The target was beta-hydroxyacyl-(acyl-carrier-protein) dehydratase FabZ from Alphaproteobacteria.

Target sequence: MRLEYFEMIDSVRLLDRAAGRIEALARVPMASPVFEGHFPGHPLVPGVLLTETMAQASGYLVLAHLDFARMPFLTGVDKARFRSFVGPGANLLVTAHLEHDGSGYAVTKAAISHDGKALCDAELRFRTMPFPDGLDAPMRERARTIGLFPDSAPAEREP

Starting minibinder, 76 residues: LSEKVMSNMVYATMREYGGFPVLFLHILEEEEKDGYVYVSVFATLQKGKRGKWVFVILKVDKDDNVVVDESEDLSH

Backbone model:
Amino acid sequence: MRLEYFEMIDSVRLLDRAAGRIEALARVPMASPVFEGHFPGHPLVPGVLLTETMAQASGYLVLAHLDFARMPFLTGVDKARFRSFVGPGANLLVTAHLEHDGSGYAVTKAAISHDGKALCDAELRFRTMPFPDGLDAPMRERARTIGLFPDSAPAEREP
Amino acid sequence: LSEKVMSNMVYATMREYGGFPVLFLHILEEEEKDGYVYVSVFATLQKGKRGKWVFVILKVDKDDNVVVDESEDLSH
């Protein structure tokens, strides 16, 4: 997780396309410019960045569900709840479930946990559209880098 | 916002930042003013091995043309 670059997801642990579910891992860095401003002496991950983390995991789930045919745009966050604070060095489990899909939009329910305890959850709304020319390729490469599909670990892939 | 406008929002954002591909675009707010729609977005772009993130206010006219009204590179 690189907070200052909005690279929120480190890896995908589980993608279950039939169940519409994703599990992703993110480690909060020990140091970041974000912590200098939020807050001096009390480094905490801002709620907006926790929301972004849920949105990126949900975005990858929507992409996988649509087989990268359409680009998702986050258009709304509902029922956001932040139950506790999280700081440097935390290991986050980010989960999302696909609740609805159809006619150019999707809805997910997402959550973050830390040490088996719920940290936050929200409902996320997306609009989808065909990828603008050539943008599916960099999105697929980013997804491959975090291990969204099994080919991110080719030694484990059976021909 | 129509699919045409959303595509034009992506193109306008890429053009503002050197043509780097947009990975994620988050619509924060829409405001109609003086016959235009102003859309505030956070966008993540792929610049080499690193993500670049930006805040952009996009101005949409009645013909679905999109231009950047304001922008801030949040990555530096």

All structures and effects on binding described here were computed predictions, not measurements.

## Round 1: E3H+W53F

The binder's E3, in helix 1, formed a salt bridge with target R70 and lay against target M129, while its W53, in strand 3, touched target F6. Per the model, binding after E3H+W53F fell far below that of the starting design, which remained the baseline.

The variant could not be placed reliably on the target. Losing the charge, shrinking the ring, or both may have been responsible.

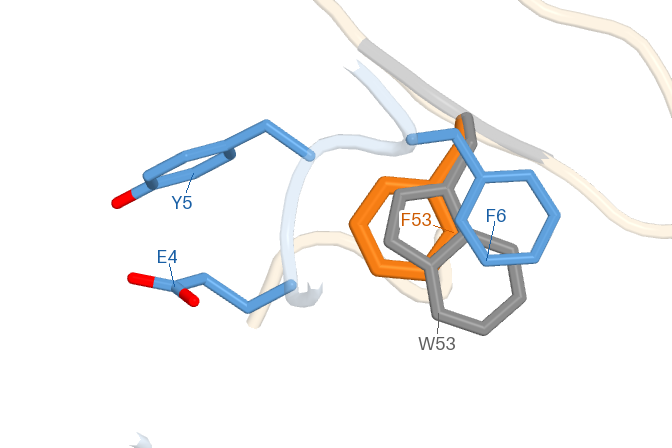
W53F overlaid on the earlier pose, with the old side chain in gray, the new one in orange and target E4, Y5 and F6 in blue. Throughout, dashed lines are the polar contacts of just the one model drawn; the text counts only contacts that most of the models share.

## Round 2: F24W

In strand 1 of the binder, F24 sat among target Q56, G59, Y60 and M139. The predicted binding outcome for F24W, compared with the baseline, was a gain, and the substitution was carried forward.

Tryptophan kept those contacts and also reached target L63. Glycine has no side chain, so target G59 probably left a hollow that the larger ring filled more fully.

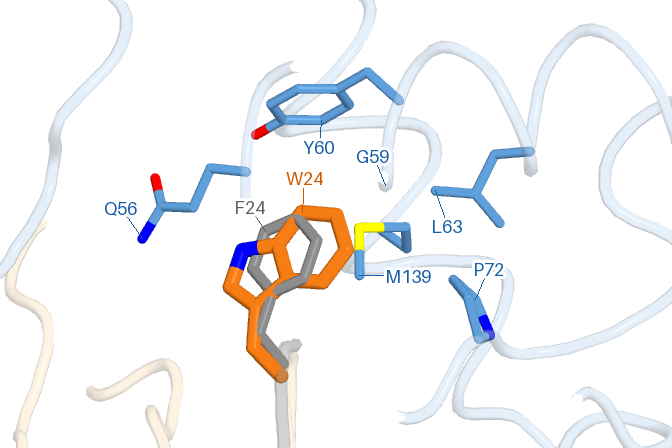
F24W among target Q56, G59, Y60, L63, P72 and M139.

## Round 3: W24L

W24L put a branched aliphatic side chain where the binder's new ring met target Q56, G59, Y60, L63 and M139. Checked in silico, it looked like a major downgrade, and W24 stayed.

No dependable binding arrangement emerged. Leucine is also hydrophobic, so the site seemed to need size and a broad, flat surface as well.

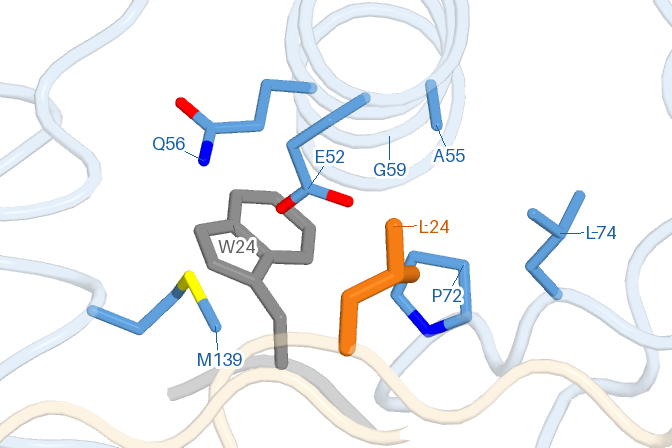
W24L with target E52, A55, Q56, G59, P72, L74 and M139.

## Round 4: V10F

The binder's V10, in helix 1, rested against target F73 and P132. Modelled binding after V10F moved downward from the baseline, so valine was retained.

The ring touched target P132 and L135 but not F73, and binder Y11 also picked up target L135. The compact valine probably fitted beside target F73 in a way the ring could not.

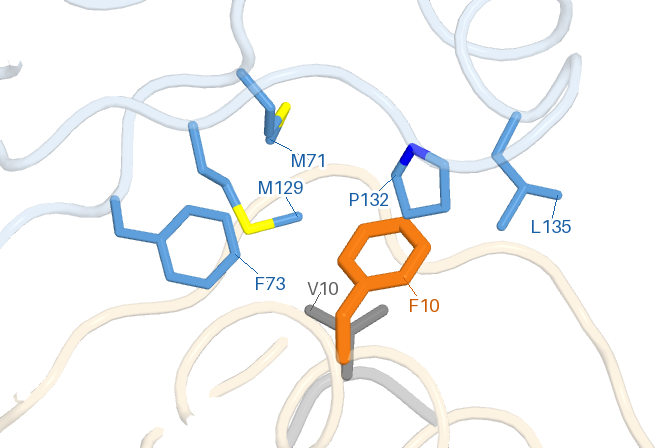
V10F near target M71, F73, M129, P132 and L135.

## Round 5: F42H

F42, in the binder's strand 2, had no consistent contact with the target. For F42H, the computed result was a gain in binding, and this variant became the baseline.

Histidine only grazed target V48, but binder W53 now reached target V48 and L49. The benefit may have been indirect, with a smaller, more polar ring letting the tryptophan settle against the target.

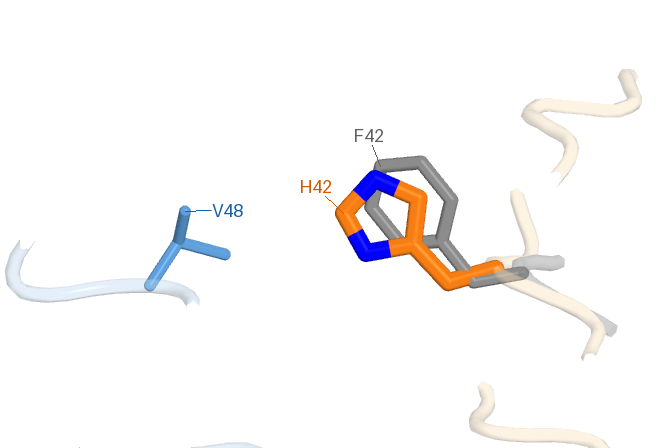
F42H beside target V48.

## Round 6: E3V

E3V removed the binder carboxylate that paired with target R70, on a side chain that also leaned on target M129. In silico, this looked like a downgrade from the baseline and was dropped.

Valine still touched target M129, and binder Q46 gained a hydrogen bond to target R142. Apparently neither made up for the missing salt bridge.

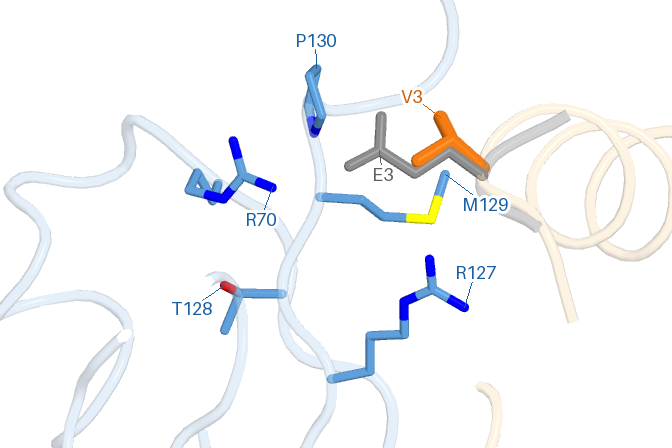
E3V with target R70, R127, T128, M129 and P130.

## Round 7: H26Q

The binder's H26, in strand 1, hydrogen-bonded to target E52 and lay against target L74. Per the model, H26Q moved binding neither up nor down, and the baseline stood.

Glutamine kept the contact with target L74 without the hydrogen bond, suggesting that this bond added little. Polar groups give up bonds to water when they pair, so their net contribution can be small.

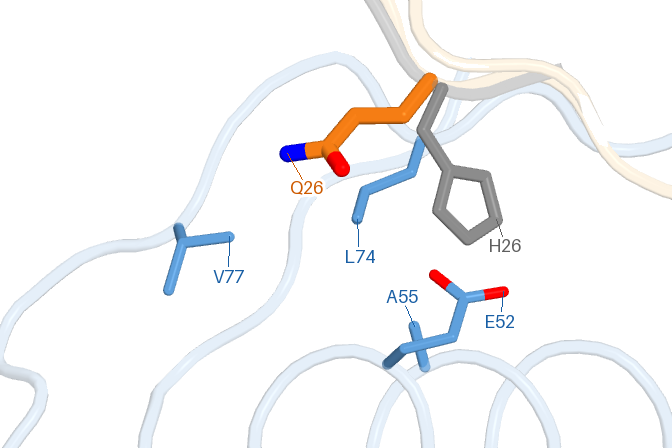
H26Q near target E52, A55, L74 and V77.

## Round 8: W24F+W53F

This round shrank two binder tryptophans: W24, lodged among target Q56, G59, Y60, L63 and M139, and W53, against target F6, V48 and L49. The predicted outcome was a loss of binding relative to the baseline, so both tryptophans stayed.

F24 lacked the contacts with target G59 and L63, and F53 kept only target F6. Binder R50 left target Y5, while binder Q46 gained a hydrogen bond to target E7. Reduced packing was the likely cause, consistent with round 2, but the share due to W53F was not isolated.

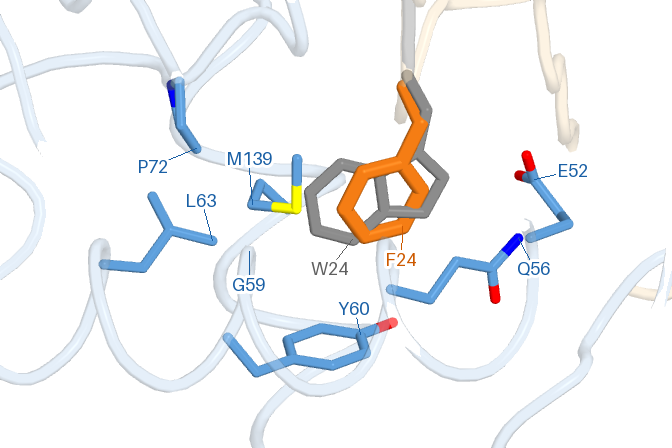
W24F among target E52, Q56, G59, Y60, L63, P72 and M139.

## Round 9: S2G

S2, in the loop before the binder's helix 1, only brushed target R127. Checked computationally, S2G looked like a severe downgrade from the baseline and was discarded.

Glycine made no lasting contact, and the binder adopted a different pose. So light a contact hardly explained the loss; added backbone flexibility may have unsettled the start of the helix.

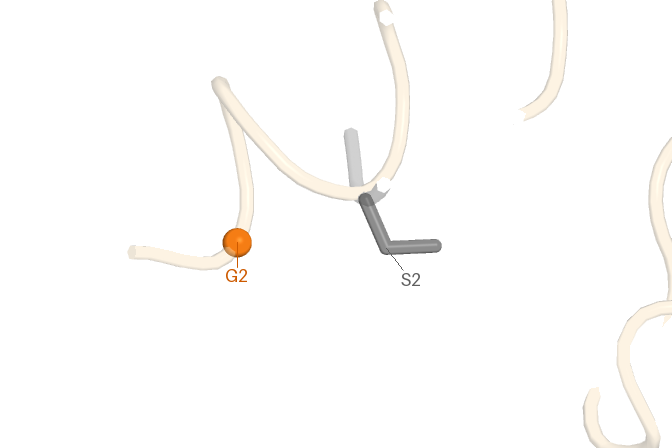
S2G with the old binder overlaid on the new pose and no target residue near enough to draw.

## Round 10: L23F

The binder's L23, in strand 1, lay against target P138 and M139. Modelled binding after L23F stayed about level with the baseline, which kept leucine.

Phenylalanine held both contacts and added target R142, to which binder Q46 also hydrogen-bonded. However, binder P21 lost target P138 and binder R50 lost target Y5, so gains and losses may have cancelled.

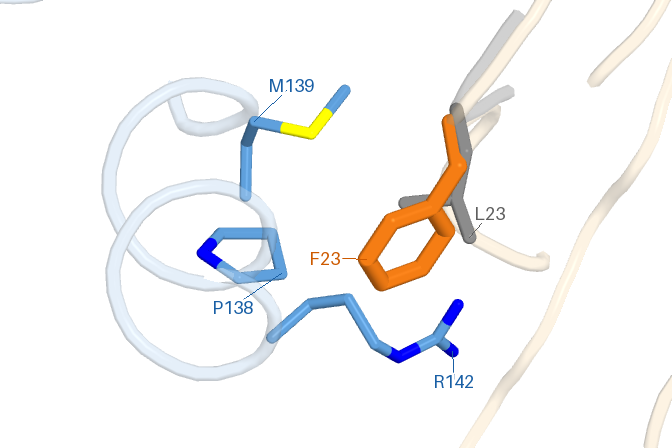
L23F beside target P138, M139 and R142.

## Round 11: L25G

L25G removed a side chain in the binder's strand 1 that touched target F73. Against the baseline, the predicted binding outcome was a wash, and L25 remained.

Glycine made a backbone hydrogen bond with target L74. Binder E3, V22 and K49 gained contacts with target P130, M71 and R2, respectively, while binder H26 lost its bond to target E52. Backbone pairing needs no side chain, which, along with these adjustments, may explain the tolerance.

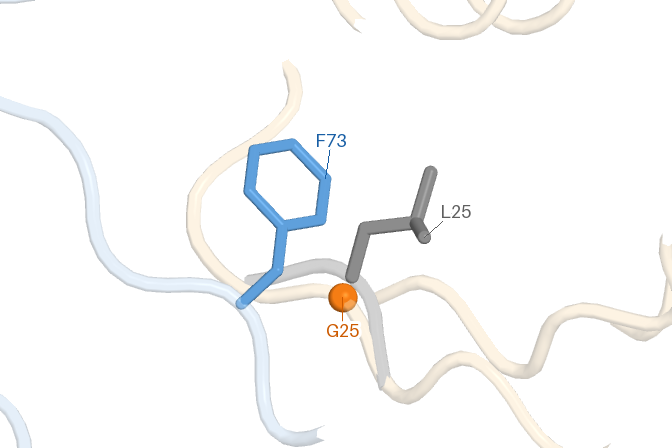
L25G beside target F73.

## Round 12: R50F

R50, in the binder's strand 3, leaned on target Y5. In silico, R50F looked about even with the baseline and was not adopted.

Phenylalanine found no stable partner on the target, suggesting that the arginine's contact had contributed little.

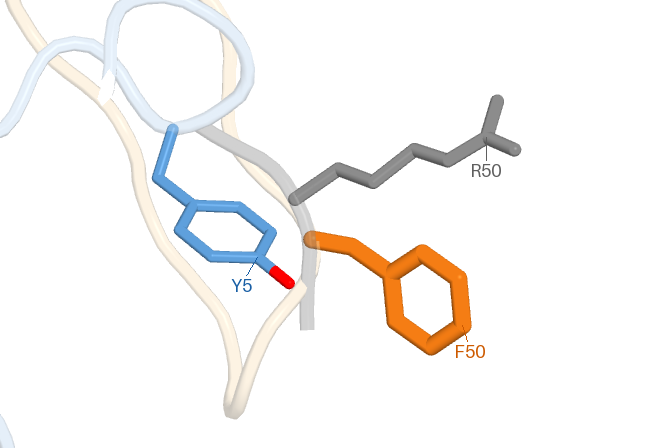
R50F near target Y5.

## Round 13: E3I

E3I placed a branched hydrophobic residue where the binder's glutamate engaged target R70 and M129. Per the model, binding dropped steeply from the baseline, and E3 stayed.

The prediction gave no trustworthy placement. As with valine, losing the negative charge was a plausible cause, though no contacts were available to explain the larger drop.

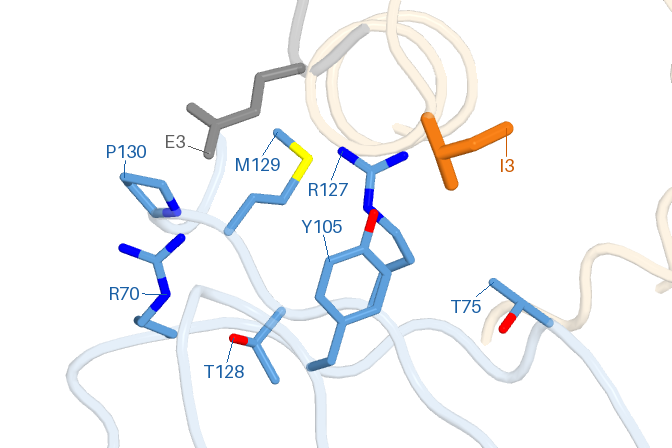
E3I overlaid on the earlier pose, with target R70, T75, Y105, R127, T128, M129 and P130.

## Round 14: R50M

R50M swapped the binder arginine beside target Y5 for another flexible side chain, this time uncharged. The computed effect on binding was a wash, leaving the baseline unchanged.

Methionine made only glancing contact with target Y5. Together with R50F, this suggested that neither charge nor close packing mattered much here.

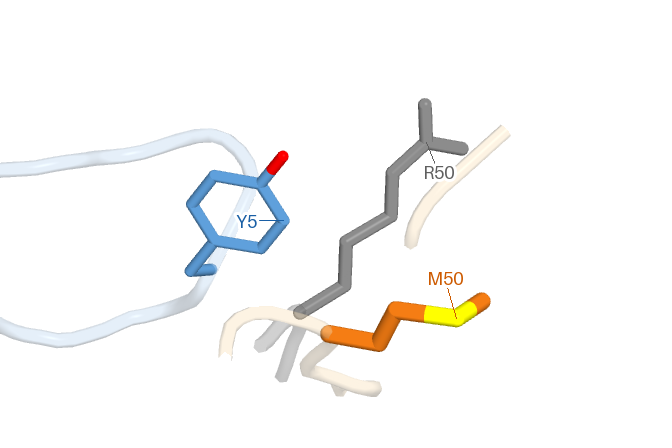
R50M near target Y5.

## Round 15: L1Y

The binder's N-terminal L1 hydrogen-bonded through its backbone to target R127. Checked in silico against the baseline, L1Y looked like a downgrade and was set aside.

Tyrosine preserved that bond, so the contacts did not explain the loss.

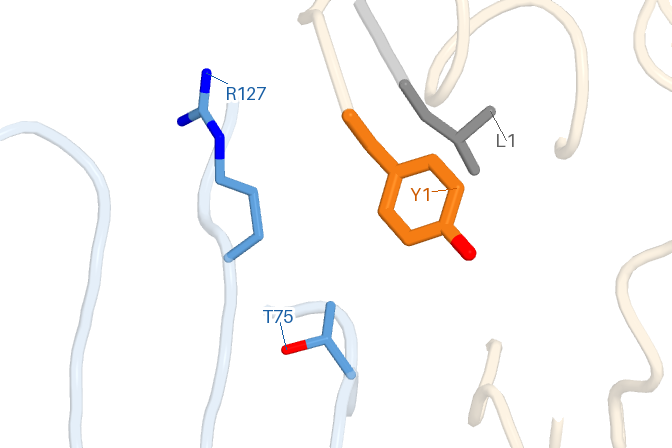
L1Y with target T75 and R127.

## Round 16: E3D+H26E

E3D shortened the binder acid that met target R70 and M129, while H26E replaced the histidine that bonded to target E52 and touched target L74. Modelled binding after E3D+H26E moved upward, and both substitutions entered the baseline.

D3 formed a salt bridge with target R127 instead of R70. E26 still touched target L74 but brought a negative charge close to target E52, normally an unfavorable arrangement. The new salt bridge seemed the likelier benefit, although this round alone could not separate the two.

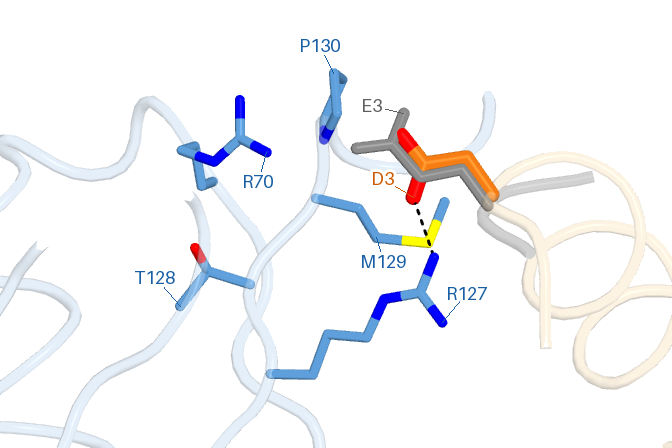
E3D with target R70, R127, T128, M129 and P130.

## Round 17: D3E

D3E lengthened the binder acid paired with target R127, leaving binder E26 in place. With the new baseline as the comparison, the predicted binding outcome was a loss, so D3 was kept.

Glutamate returned to target R70 and M129. Binder M6 gained contact with target R127, and binder L25 a backbone hydrogen bond with target L74. This reversal isolated an advantage for aspartate, perhaps because its shorter reach suited pairing with target R127. Whether H26E helped remained open.

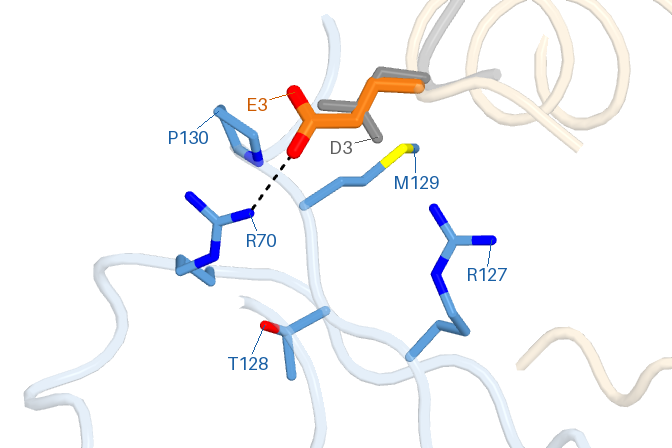
D3E with target R70, R127, T128, M129 and P130.

## Round 18: L1F+Q46R

The backbone of binder L1 bonded to target R127, whereas binder Q46, in strand 2, had no regular partner on the target. In silico, L1F+Q46R looked like a large downgrade from the baseline, and neither was kept.

F1 retained the backbone bond and R46 formed a salt bridge with target E7. Binder M6 gained target R127, while binder R50 lost target Y5. These contacts did not account for so large a drop. L1Y hinted that an aromatic first residue was unfavorable, but either substitution could have contributed.

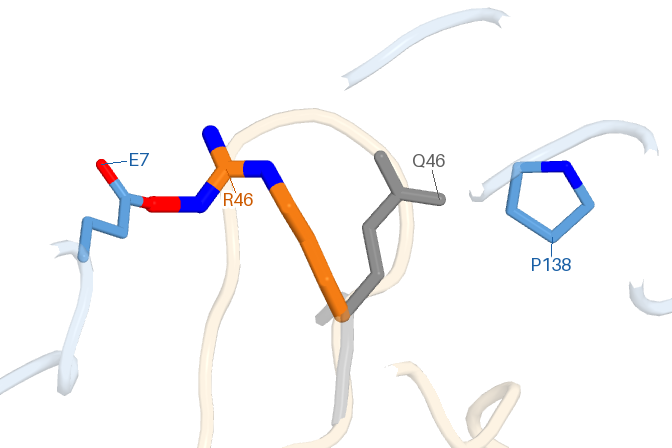
Q46R near target E7 and P138.

## Round 19: Y11F

The binder's Y11, in helix 1, rested on target P132 and hydrogen-bonded to the backbone of target D133. Per the model, binding after Y11F was essentially unmoved, and the baseline kept tyrosine.

Phenylalanine stayed on target P132 without the hydrogen bond, so the hydroxyl appeared dispensable.

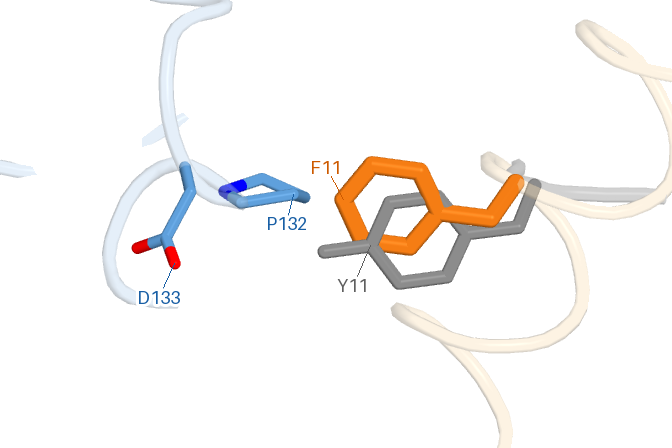
Y11F beside target P132 and D133.

## The final design and what the predictions favored

The best design came from round 16 and carried E3D+F24W+H26E+F42H. Its predicted binding was far better than that of the starting design, and its interface was modelled with confidence.

Final sequence: LSDKVMSNMVYATMREYGGFPVLWLEILEEEEKDGYVYVSVHATLQKGKRGKWVFVILKVDKDDNVVVDESEDLSH

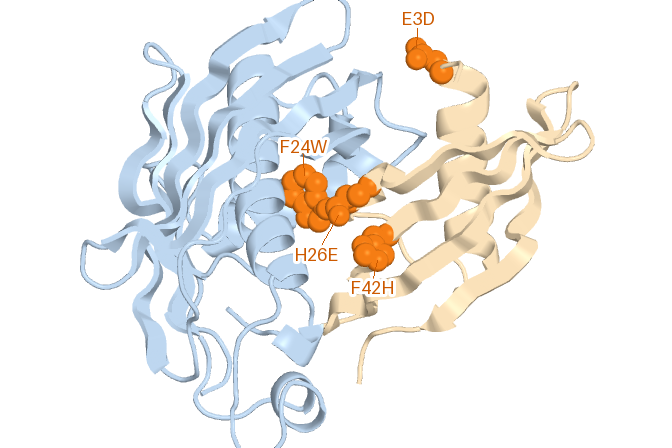
The final complex, with the target in pale blue, the binder in pale orange and side chains that differ from the start as orange spheres.

The predictions favored a largely hydrophobic interface built around the binder's strand 1. Position 24 did best with tryptophan, spanning target Q56, G59, Y60, L63 and M139, while binder I27 paired its backbone with target L74. In helix 1, binder M6, V10, Y11 and M14 covered target F73, M129, P132 and L135, with compact valine preferred over phenylalanine at position 10.

Around that core, the predictions favored an acid at binder position 3, especially aspartate paired with target R127. Histidine was preferred at position 42, possibly because it helped binder W53 settle against target F6 and L49. The binder tolerated L23F, L25G, H26Q, Y11F, R50F and R50M without clear benefit.

The predictions argued against shrinking binder W24, enlarging V10 to a ring, or placing a hydrophobic residue at position 3, glycine at position 2 or, probably, any aromatic residue at position 1.